An antibody approaching this site has to handle charge and hydrophobic surface side by side. Arginines are interspersed with glutamates and an aspartate, aromatic rings lie among them, and strand backbone offers hydrogen bonds to any group that can reach it at a suitable angle. The target is a DUF2116 family Zn-ribbon domain-containing protein from Flavobacteriales, possibly just one domain of it, and the binder is an antibody Fv. The structures and binding effects described here, however plausible, are computed predictions rather than measurements.

Target sequence: MEQLNCKNCNEPLSGRVDKRFCDDHCRNAYHNDSRRARSAQKRTVQVHLSRNYRILSALRARGVREVHEEYLRGQGFDDRFCTERSQENTTIVFDLMLERRDNFSFRLLGRQN

Starting design: VH: QVQLQQSGAELVRPGTSVKISCKASGYTFTKLDMGWVKQRPGHGLEWIGDIDPSNGETNYNEKFKGKATLTADTSSSTAYMQLSSLTSEDSAVYFCATLSFGKRYWGQGTTLTVSS VL: DIQMTQSSSSFSVSLGDRTTITCKASEDILVQIAWFQQKPGNAPRLLISGVKFRKTGVPSRFSGSGSGKDYTLSITSLQTEDVATYYCQQLVSNVATFGGGTKLEIK

Here is the predicted structure of the unmutated complex.
Amino acid sequence: MEQLNCKNCNEPLSGRVDKRFCDDHCRNAYHNDSRRARSAQKRTVQVHLSRNYRILSALRARGVREVHEEYLRGQGFDDRFCTERSQENTTIVFDLMLERRDNFSFRLLGRQN
Amino acid sequence: QVQLQQSGAELVRPGTSVKISCKASGYTFTKLDMGWVKQRPGHGLEWIGDIDPSNGETNYNEKFKGKATLTADTSSSTAYMQLSSLTSEDSAVYFCATLSFGKRYWGQGTTLTVSS
Amino acid sequence: DIQMTQSSSSFSVSLGDRTTITCKASEDILVQIAWFQQKPGNAPRLLISGVKFRKTGVPSRFSGSGSGKDYTLSITSLQTEDVATYYCQQLVSNVATFGGGTKLEIK
């Protein structure tokens, strides 16, 4: 018989061959760690999306139509995090679009309904 | 080779109107906004307004609302500025210029003289 | 409208010296600025896009700095061909206002 170990604490298990945890404490700890790790990954993406949207929203509220890349970079805008990317290097974050116009310039647009 | 070619010098009387043209070549006319700048001797550069040639949308400096009217003709790649109710204060050199951080092209300037 | 103020209308500077030209905005312009050089009889010439990006062909003795409301164009080792009027322009609002200009002269 193969020796099975607890998935959480790695101690040897006894009893049923389908047993995976020493007890309910180990089972709960294992699932909490997995949930926490998955939540942390999701939270990282959410933080970047929220920052990007805040940056674009503030520019939009100010009435800015053209944005220098230097400003976006300085604010921590990261174009890897978006809700959609279209052809021609257009980054979409919810209802806002950022379209590259040349080496330095981006046009900020509202999404067409 | 990008070029903004403006119409020639104008000598006009007070109370009339004038239309200055700016013909673009060497780039896609609808890709850049076109702005207009006034320069009187001793007064520096003054932004009049701009137009998006792709949709005709304009923005005006409040000082020039009612004075300047900006239009664009995509079929000829030409932007226009009409100045109305001319006075001696309108005597200046007027430039067209593209509005972008990277692609700032300028016309050669058009001298307008308003003389009675 | 955003007012752009260049505090000096003219400077006289010796050849080879360093000079700075300042521009103050009436509100934060989010580094959306451009600097131009204009010589008599010519259209303005873009020197610097944003705070730091020199246009291709602009000598390295020209540099920019600033943030918020306060921006500076620096010219090191002044040359005779640098005699011109210098303008800042903000590009943050619908109306892209210029500063009043600073004329640079050689002593």

Binder residues carry H: for the heavy chain or L: for the light chain, and are numbered sequentially along each chain rather than by an antibody convention. Residues without a prefix, such as the histidine H68, belong to the target. Each candidate is made from the best design so far, called the working design, and compared with it.

At the start, H:D33 forms salt bridges with R65 and R107, H:D50 with R65, and L:E27 with R62. In CDR-H3, H:F101 lies against the strand residues E66, V67 and H68. The light chain covers the helical residues E70 and Y71, largely with hydrophobic side chains.

The first mutation, L:N94->Y in CDR-L3, is predicted to make the Fv bind worse. The asparagine only grazes G63 and R65, both in a target loop, and with tyrosine there is no reliable model of the complex. A large ring may be hard to fit beside that loop, though such faint contacts are thin evidence. The starting sequence remains the working design.

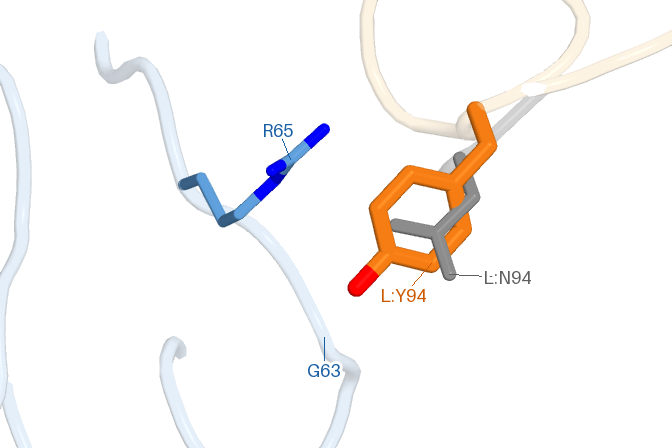
L:N94->Y is shown near G63 and R65, with the old side chain in gray, the new one in orange and target residues in blue. Only one of the repeated predictions is pictured each time, with dashes for its possible hydrogen bonds; some don't hold up in repeat predictions, and the text doesn't count them.

For the candidate carrying L:I29->N in CDR-L1, the modelled association is strongly disfavored relative to the working design. The isoleucine has no persistent contact with the target, and the variant has no well-defined binding position, so contacts do not explain the loss. This position commonly points into the antibody and anchors the loop. A polar amide there might unsettle the neighbors that reach R62 and Y71.

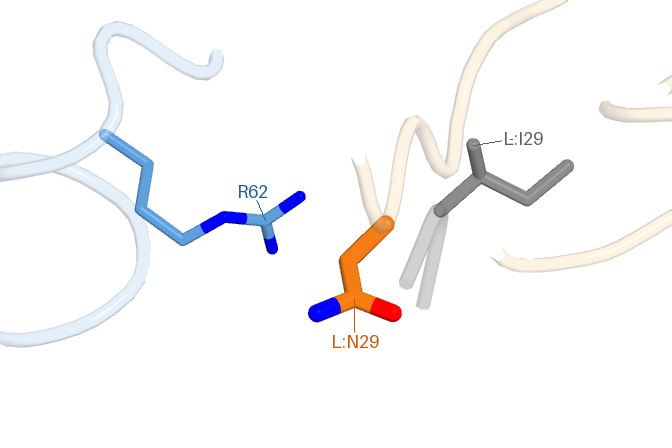
L:I29->N is shown with target residue R62.

Incorporating H:S100->N in CDR-H3 together with L:L30->S in CDR-L1 is expected to reduce affinity sharply. Beforehand, the serine hydrogen-bonds to D102 and the leucine rests against Y71; afterward, the Fv cannot be placed with confidence. Asparagine is larger than serine and has a different hydrogen-bonding geometry, while the light-chain mutation removes most of a hydrophobic side chain. Either or both could be responsible, and neither is kept.

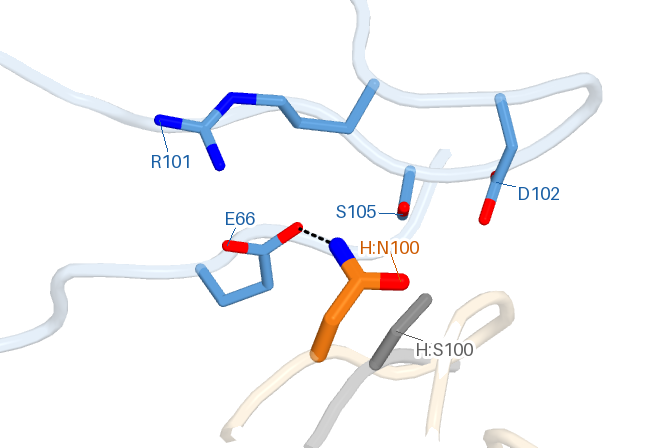
H:S100->N is shown among target residues E66, R101, D102 and S105.

For the H:K103->Y variant, predicted binding deteriorates greatly. This CDR-H3 lysine lies against D102, where a flexible, positively charged chain suits an acidic neighbor. Tyrosine yields no dependable complex, perhaps because its long, rigid side chain fits poorly in the space available. The lysine stays.

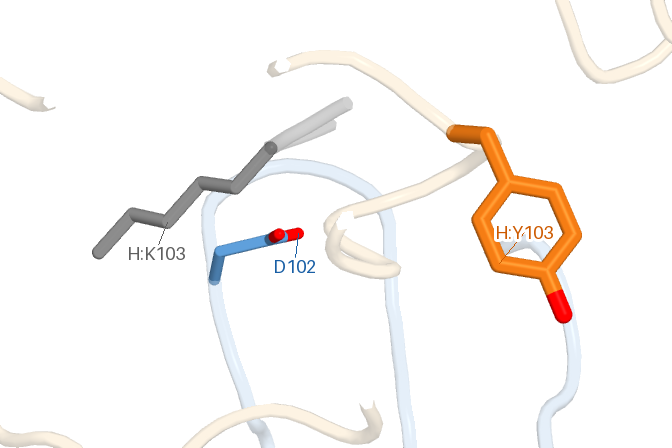
H:K103->Y is shown beside D102, with the variant laid onto the earlier design's pose.

In CDR-L1, L:L30->R makes the Fv bind much worse in the prediction. Leucine offers a branched hydrocarbon surface to the ring of Y71, whereas the arginine variant finds no convincing arrangement on the target. Arginine probably matches that surface poorly, and it would also bring a positive charge near the target's R62.

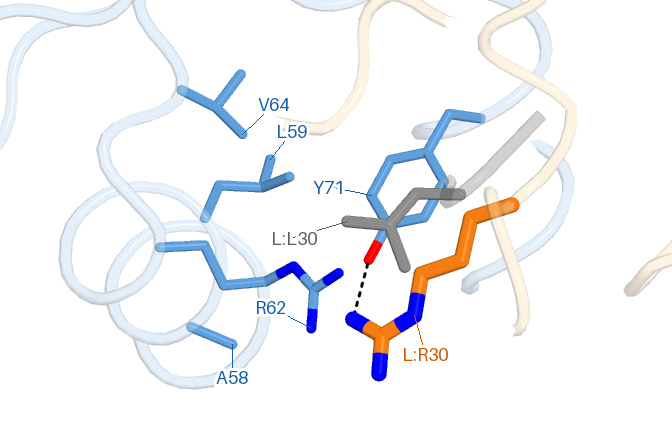
L:L30->R is shown with target residues A58, L59, R62, V64 and Y71.

With H:R104->N in CDR-H3, the computed association is disfavored relative to the working design. The arginine makes no lasting contact with the target, and the variant's placement is uncertain, so no specific lost interaction accounts for the result. An effect on loop shape or overall charge is possible. The mutation is dropped.

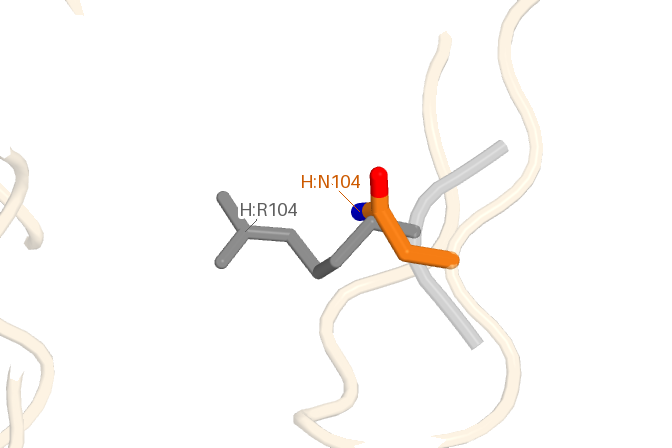
H:R104->N is shown with no target residue close enough to be drawn.

Introducing L:L30->T is predicted to lower affinity by a large margin. Once again the leucine that meets Y71 is replaced, and no trustworthy complex emerges. Threonine is branched too, but it is shorter and partly polar. Since this uncharged residue fares badly just as arginine does, repulsion cannot be the whole explanation. The simpler inference is that the position needs leucine's shape and nonpolar surface, which also fits the double mutant containing serine.

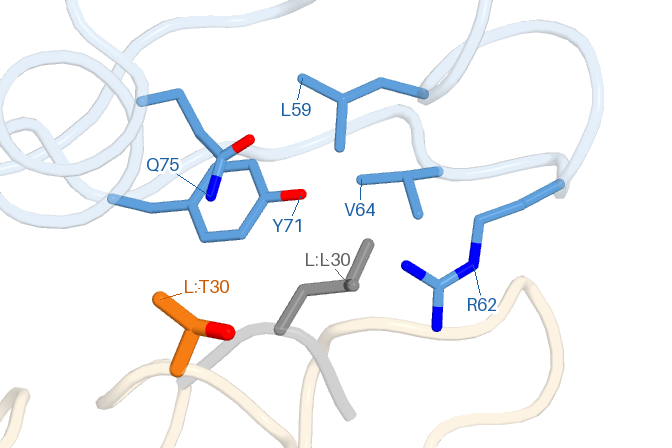
L:L30->T is shown with target residues L59, R62, V64, Y71 and Q75.

For the variant combining H:D52->Y in CDR-H2 with L:R54->L in CDR-L2, modelled binding improves. The aspartate hardly reaches R107, despite their opposite charges, but the tyrosine packs against it. An aromatic ring is a good partner for arginine's flat guanidinium group and the hydrocarbon chain behind it. Elsewhere, H:K103 gains a hydrogen bond to the backbone of R101.

Neither L:R54 nor L:L54 contacts the target consistently. The tyrosine is thus the more visible change, but an indirect contribution from the leucine cannot be excluded. Both mutations enter the working design.

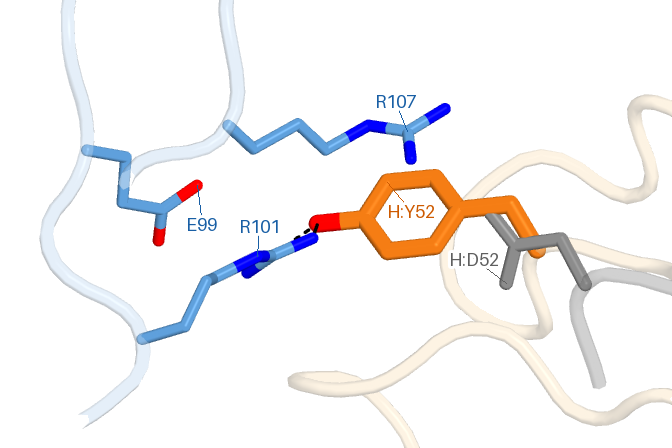
H:D52->Y is shown with target residues E99, R101 and R107.

Together, H:D33->Q in CDR-H1 and L:G50->T in CDR-L2 are predicted to make this design bind far worse. The aspartate forms salt bridges with R65 and R107, and the glycine just brushes H68; the variant's contacts cannot be assigned reliably. Glutamine removes a charge, while threonine adds a branched side chain where there was none and restricts the backbone. The lost salt bridges are a tempting explanation, but this pair cannot separate them from crowding or strain in CDR-L2. Both mutations are discarded.

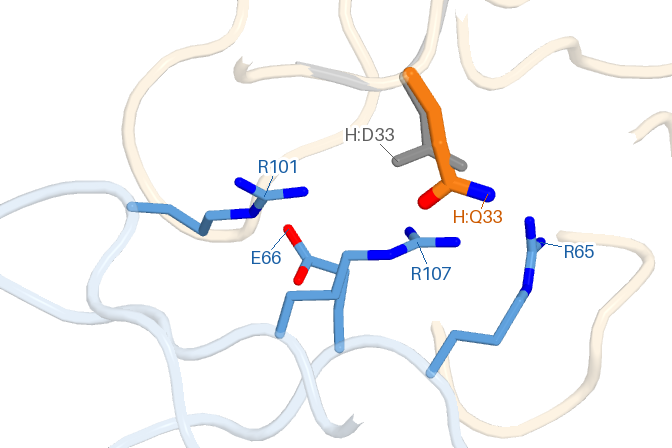
H:D33->Q is shown with R65, E66, R101 and R107, the variant being laid onto the earlier design's pose.

For the candidate carrying H:K103->H, predicted association is on par with the working design. Like lysine, histidine lies against D102 and hydrogen-bonds to the backbone of R101. Its own backbone no longer bonds to D102, while L:Q32 gains contact with V67. Histidine is mostly neutral, so a full positive charge seems unnecessary here, and a small ring appears acceptable where the larger tyrosine fared badly in the starting design. With no clear gain, lysine is retained.

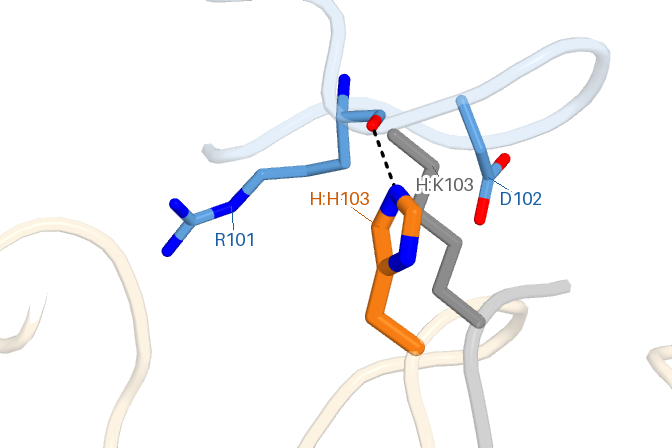
H:K103->H is shown beside target residues R101 and D102.

Incorporating H:S100->H is expected to cut affinity severely. The serine's small hydroxyl hydrogen-bonds to D102, and the histidine variant has no settled position on the target. Histidine can form hydrogen bonds as well, so the likelier difficulty is its size and geometry. That reading agrees with the earlier asparagine candidate, although a second mutation was present there. Serine stays.

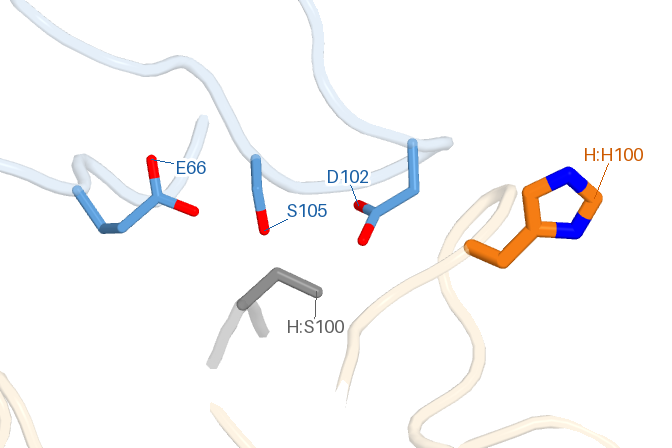
H:S100->H is shown with E66, D102 and S105, the variant being superimposed on the earlier design's pose.

For the H:L32->Y variant, in CDR-H1, computed binding improves. Leucine makes only marginal contact with R101. Tyrosine packs against that arginine, hydrogen-bonds to its backbone and also bonds to D102, so its combination of ring and hydroxyl seems well suited to this strand.

The neighboring H:K31 gains packing and a hydrogen bond with R101 as well. In exchange, H:F101 loses its packing against S105, H:G102 its backbone bond to D102, and H:K103 its bond to the R101 backbone. Part of the interface therefore shifts from CDR-H3 to CDR-H1. The tyrosine joins the working design.

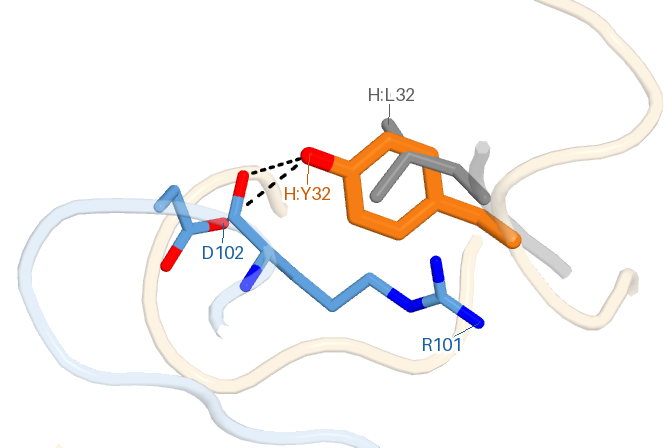
H:L32->Y is shown beside target residues R101 and D102.

The pair H:D33->R and L:N94->G leaves predicted binding about the same. Arginine gives up the salt bridges to R65 and R107 and puts a like charge near R65, though it also removes the aspartate's unfavorable proximity to E66. Glycine only skims R65, to which L:N94 makes a backbone hydrogen bond in the working design. Elsewhere, H:D50 loses its salt bridge, and packing is lost between H:Y32 and R101 and between L:L30 and R62. L:Q32 gains contact with V67, and L:K52 a backbone bond to E70.

These contacts do not readily explain an even result. They do caution against blaming the earlier glutamine candidate's decline on lost salt bridges alone. Neither mutation is carried forward.

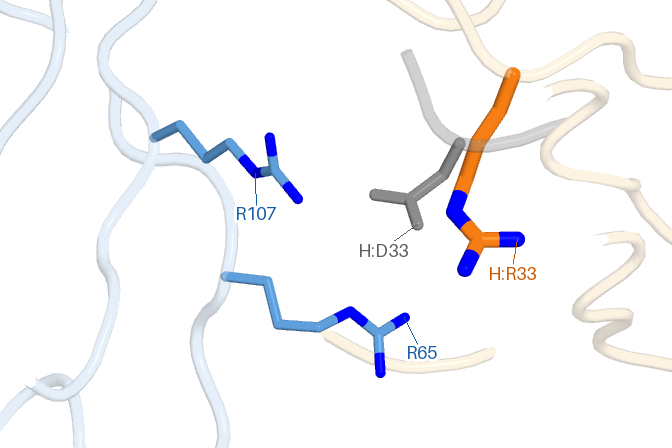
H:D33->R is shown with target residues R65 and R107.

With L:Q32->F in CDR-L1, the modelled association is heavily disfavored relative to the working design. Glutamine hydrogen-bonds to the backbone of H68, and no credible complex is obtained with phenylalanine. The ring cannot supply that bond, and it may both crowd the strand and leave a backbone polar group without a partner. Glutamine is kept.

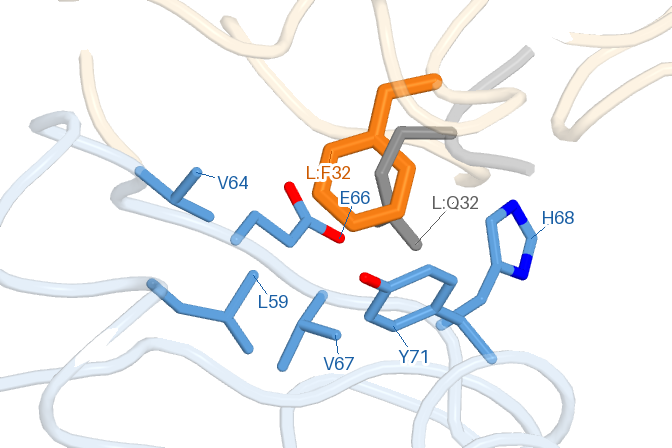
L:Q32->F is shown with target residues L59, V64, E66, V67, H68 and Y71.

Introducing H:F101->K in CDR-H3 is predicted to reduce affinity greatly. Phenylalanine spreads across E66, V67 and H68 while its backbone bonds to S105; with lysine, the bound arrangement is unresolved. Lysine might look like a natural partner for E66, but a thin, charged chain probably cannot replace a broad ring lying along the strand. The phenylalanine remains.

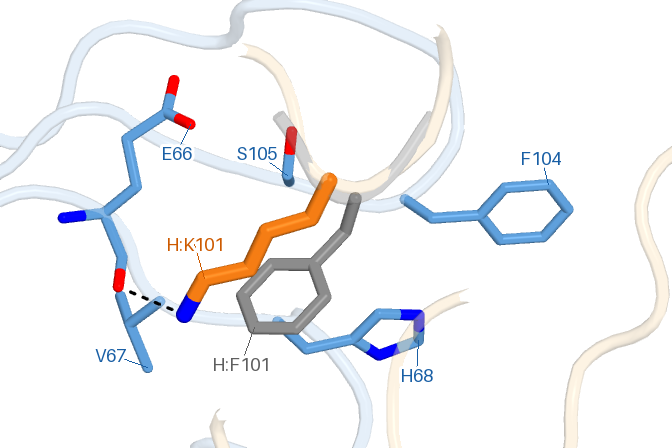
H:F101->K is shown with target residues E66, V67, H68, F104 and S105.

For the H:Y52->L variant, predicted binding persists essentially unchanged. Leucine has only a glancing contact with R107, where tyrosine packs against it. Meanwhile H:G102 regains its backbone bond to D102, and L:N94 loses its own to R65. An aromatic ring therefore appears dispensable here, and the earlier paired gain cannot simply be credited to tyrosine meeting arginine. The working design keeps H:Y52.

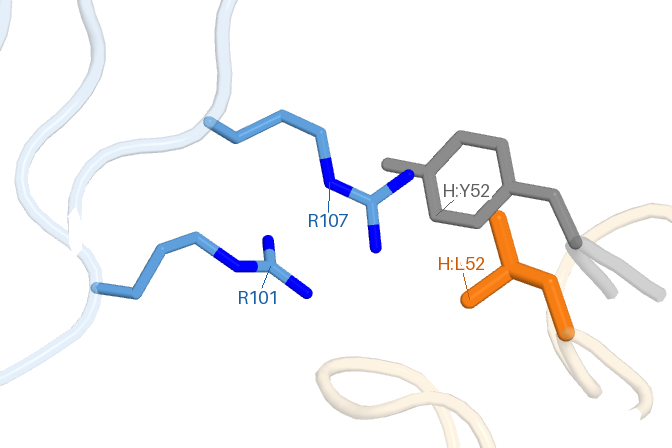
H:Y52->L is shown beside target residues R101 and R107.

In CDR-L2, L:F53->M makes no appreciable difference to computed binding. Methionine touches H68, E70 and F104 just as phenylalanine does, which suggests that sizeable nonpolar surface matters more than aromaticity. Other contacts shuffle: for example, H:G102 and L:K52 gain backbone bonds to D102 and E70, respectively, while H:K31 loses a bond to the R101 backbone and L:L30 loses its packing against R62. The mutation is not adopted.

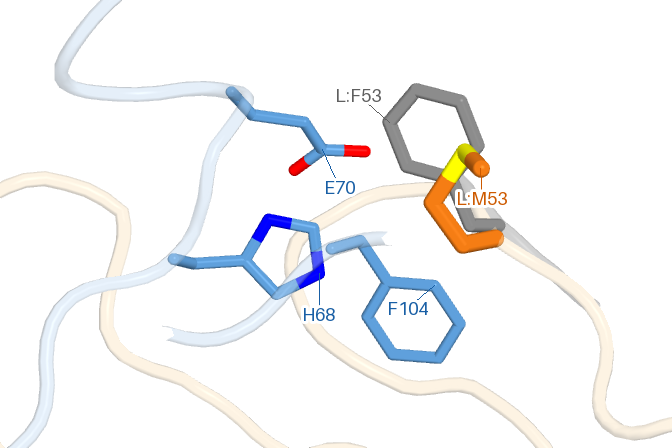
L:F53->M is shown with target residues H68, E70 and F104.

For the candidate carrying L:V92->A in CDR-L3, predicted association is favored over the working design. Valine at this stage is only loosely in contact with R62, G63 and V64, whereas alanine forms a hydrogen bond to R62 through its backbone. Trimming the branched side chain plausibly lets the main chain approach more closely.

The changes extend to the heavy chain. H:Y52 now meets L109, H:N59 meets R65, the backbone bond of H:F101 moves from S105 to E66, and H:D33 no longer sits close to the like charge of E66. This pattern suggests a small reseating of the whole Fv. The alanine is kept.

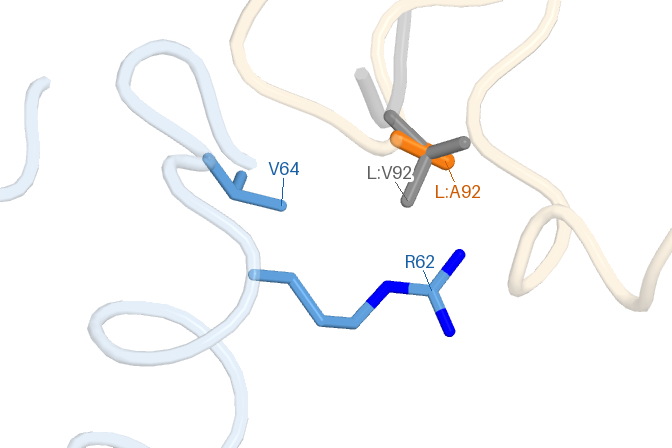
L:V92->A is shown beside target residues R62 and V64.

The best design overall carries H:L32->Y, H:D52->Y, L:R54->L and L:V92->A. It is predicted to bind far better than the starting design, and its interface is modelled with confidence.

Final design: VH: QVQLQQSGAELVRPGTSVKISCKASGYTFTKYDMGWVKQRPGHGLEWIGDIYPSNGETNYNEKFKGKATLTADTSSSTAYMQLSSLTSEDSAVYFCATLSFGKRYWGQGTTLTVSS VL: DIQMTQSSSSFSVSLGDRTTITCKASEDILVQIAWFQQKPGNAPRLLISGVKFLKTGVPSRFSGSGSGKDYTLSITSLQTEDVATYYCQQLASNVATFGGGTKLEIK

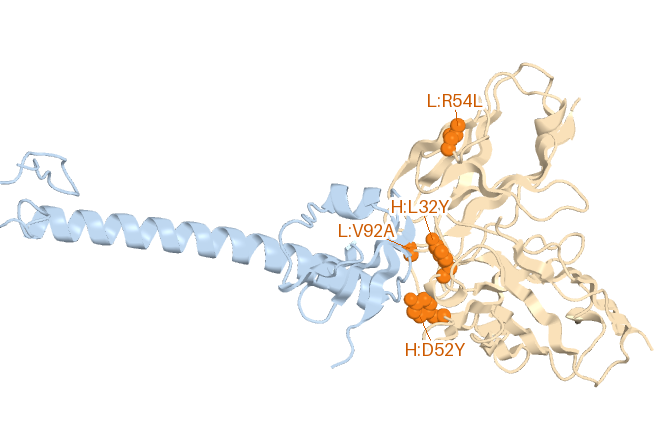
The whole final complex is shown with the target in pale blue, the binder in pale orange and the side chains that differ from the start as orange spheres.

The predictions favor a binder that combines hydrophobic packing with hydrogen bonds involving the backbone. Along the strand from E66 to H68, they favor the broad ring of H:F101 and the amide of L:Q32. On the helix, Y71 is best served by a nonpolar side chain such as L:L30, supported by L:V31, while either phenylalanine or methionine at L:53 covers H68 and E70. Near R101 and D102, the preferences are tyrosine at H:32, a small serine at H:100, and lysine or histidine at H:103. Beside R62, alanine is preferred to valine at L:92, and near R107, H:52 accepts tyrosine or leucine.

Acidic side chains at H:33, H:50 and L:27 pair with the target's arginines in the final model, although the heavy-chain salt bridges may be dispensable. The predictions argue against charged or short polar residues at L:30, lysine at H:101, larger side chains at H:100, and bulky aromatics at L:32, L:94 or H:103. They also favor leaving L:I29 and H:R104 in place, since even residues without a lasting target contact can matter to predicted binding.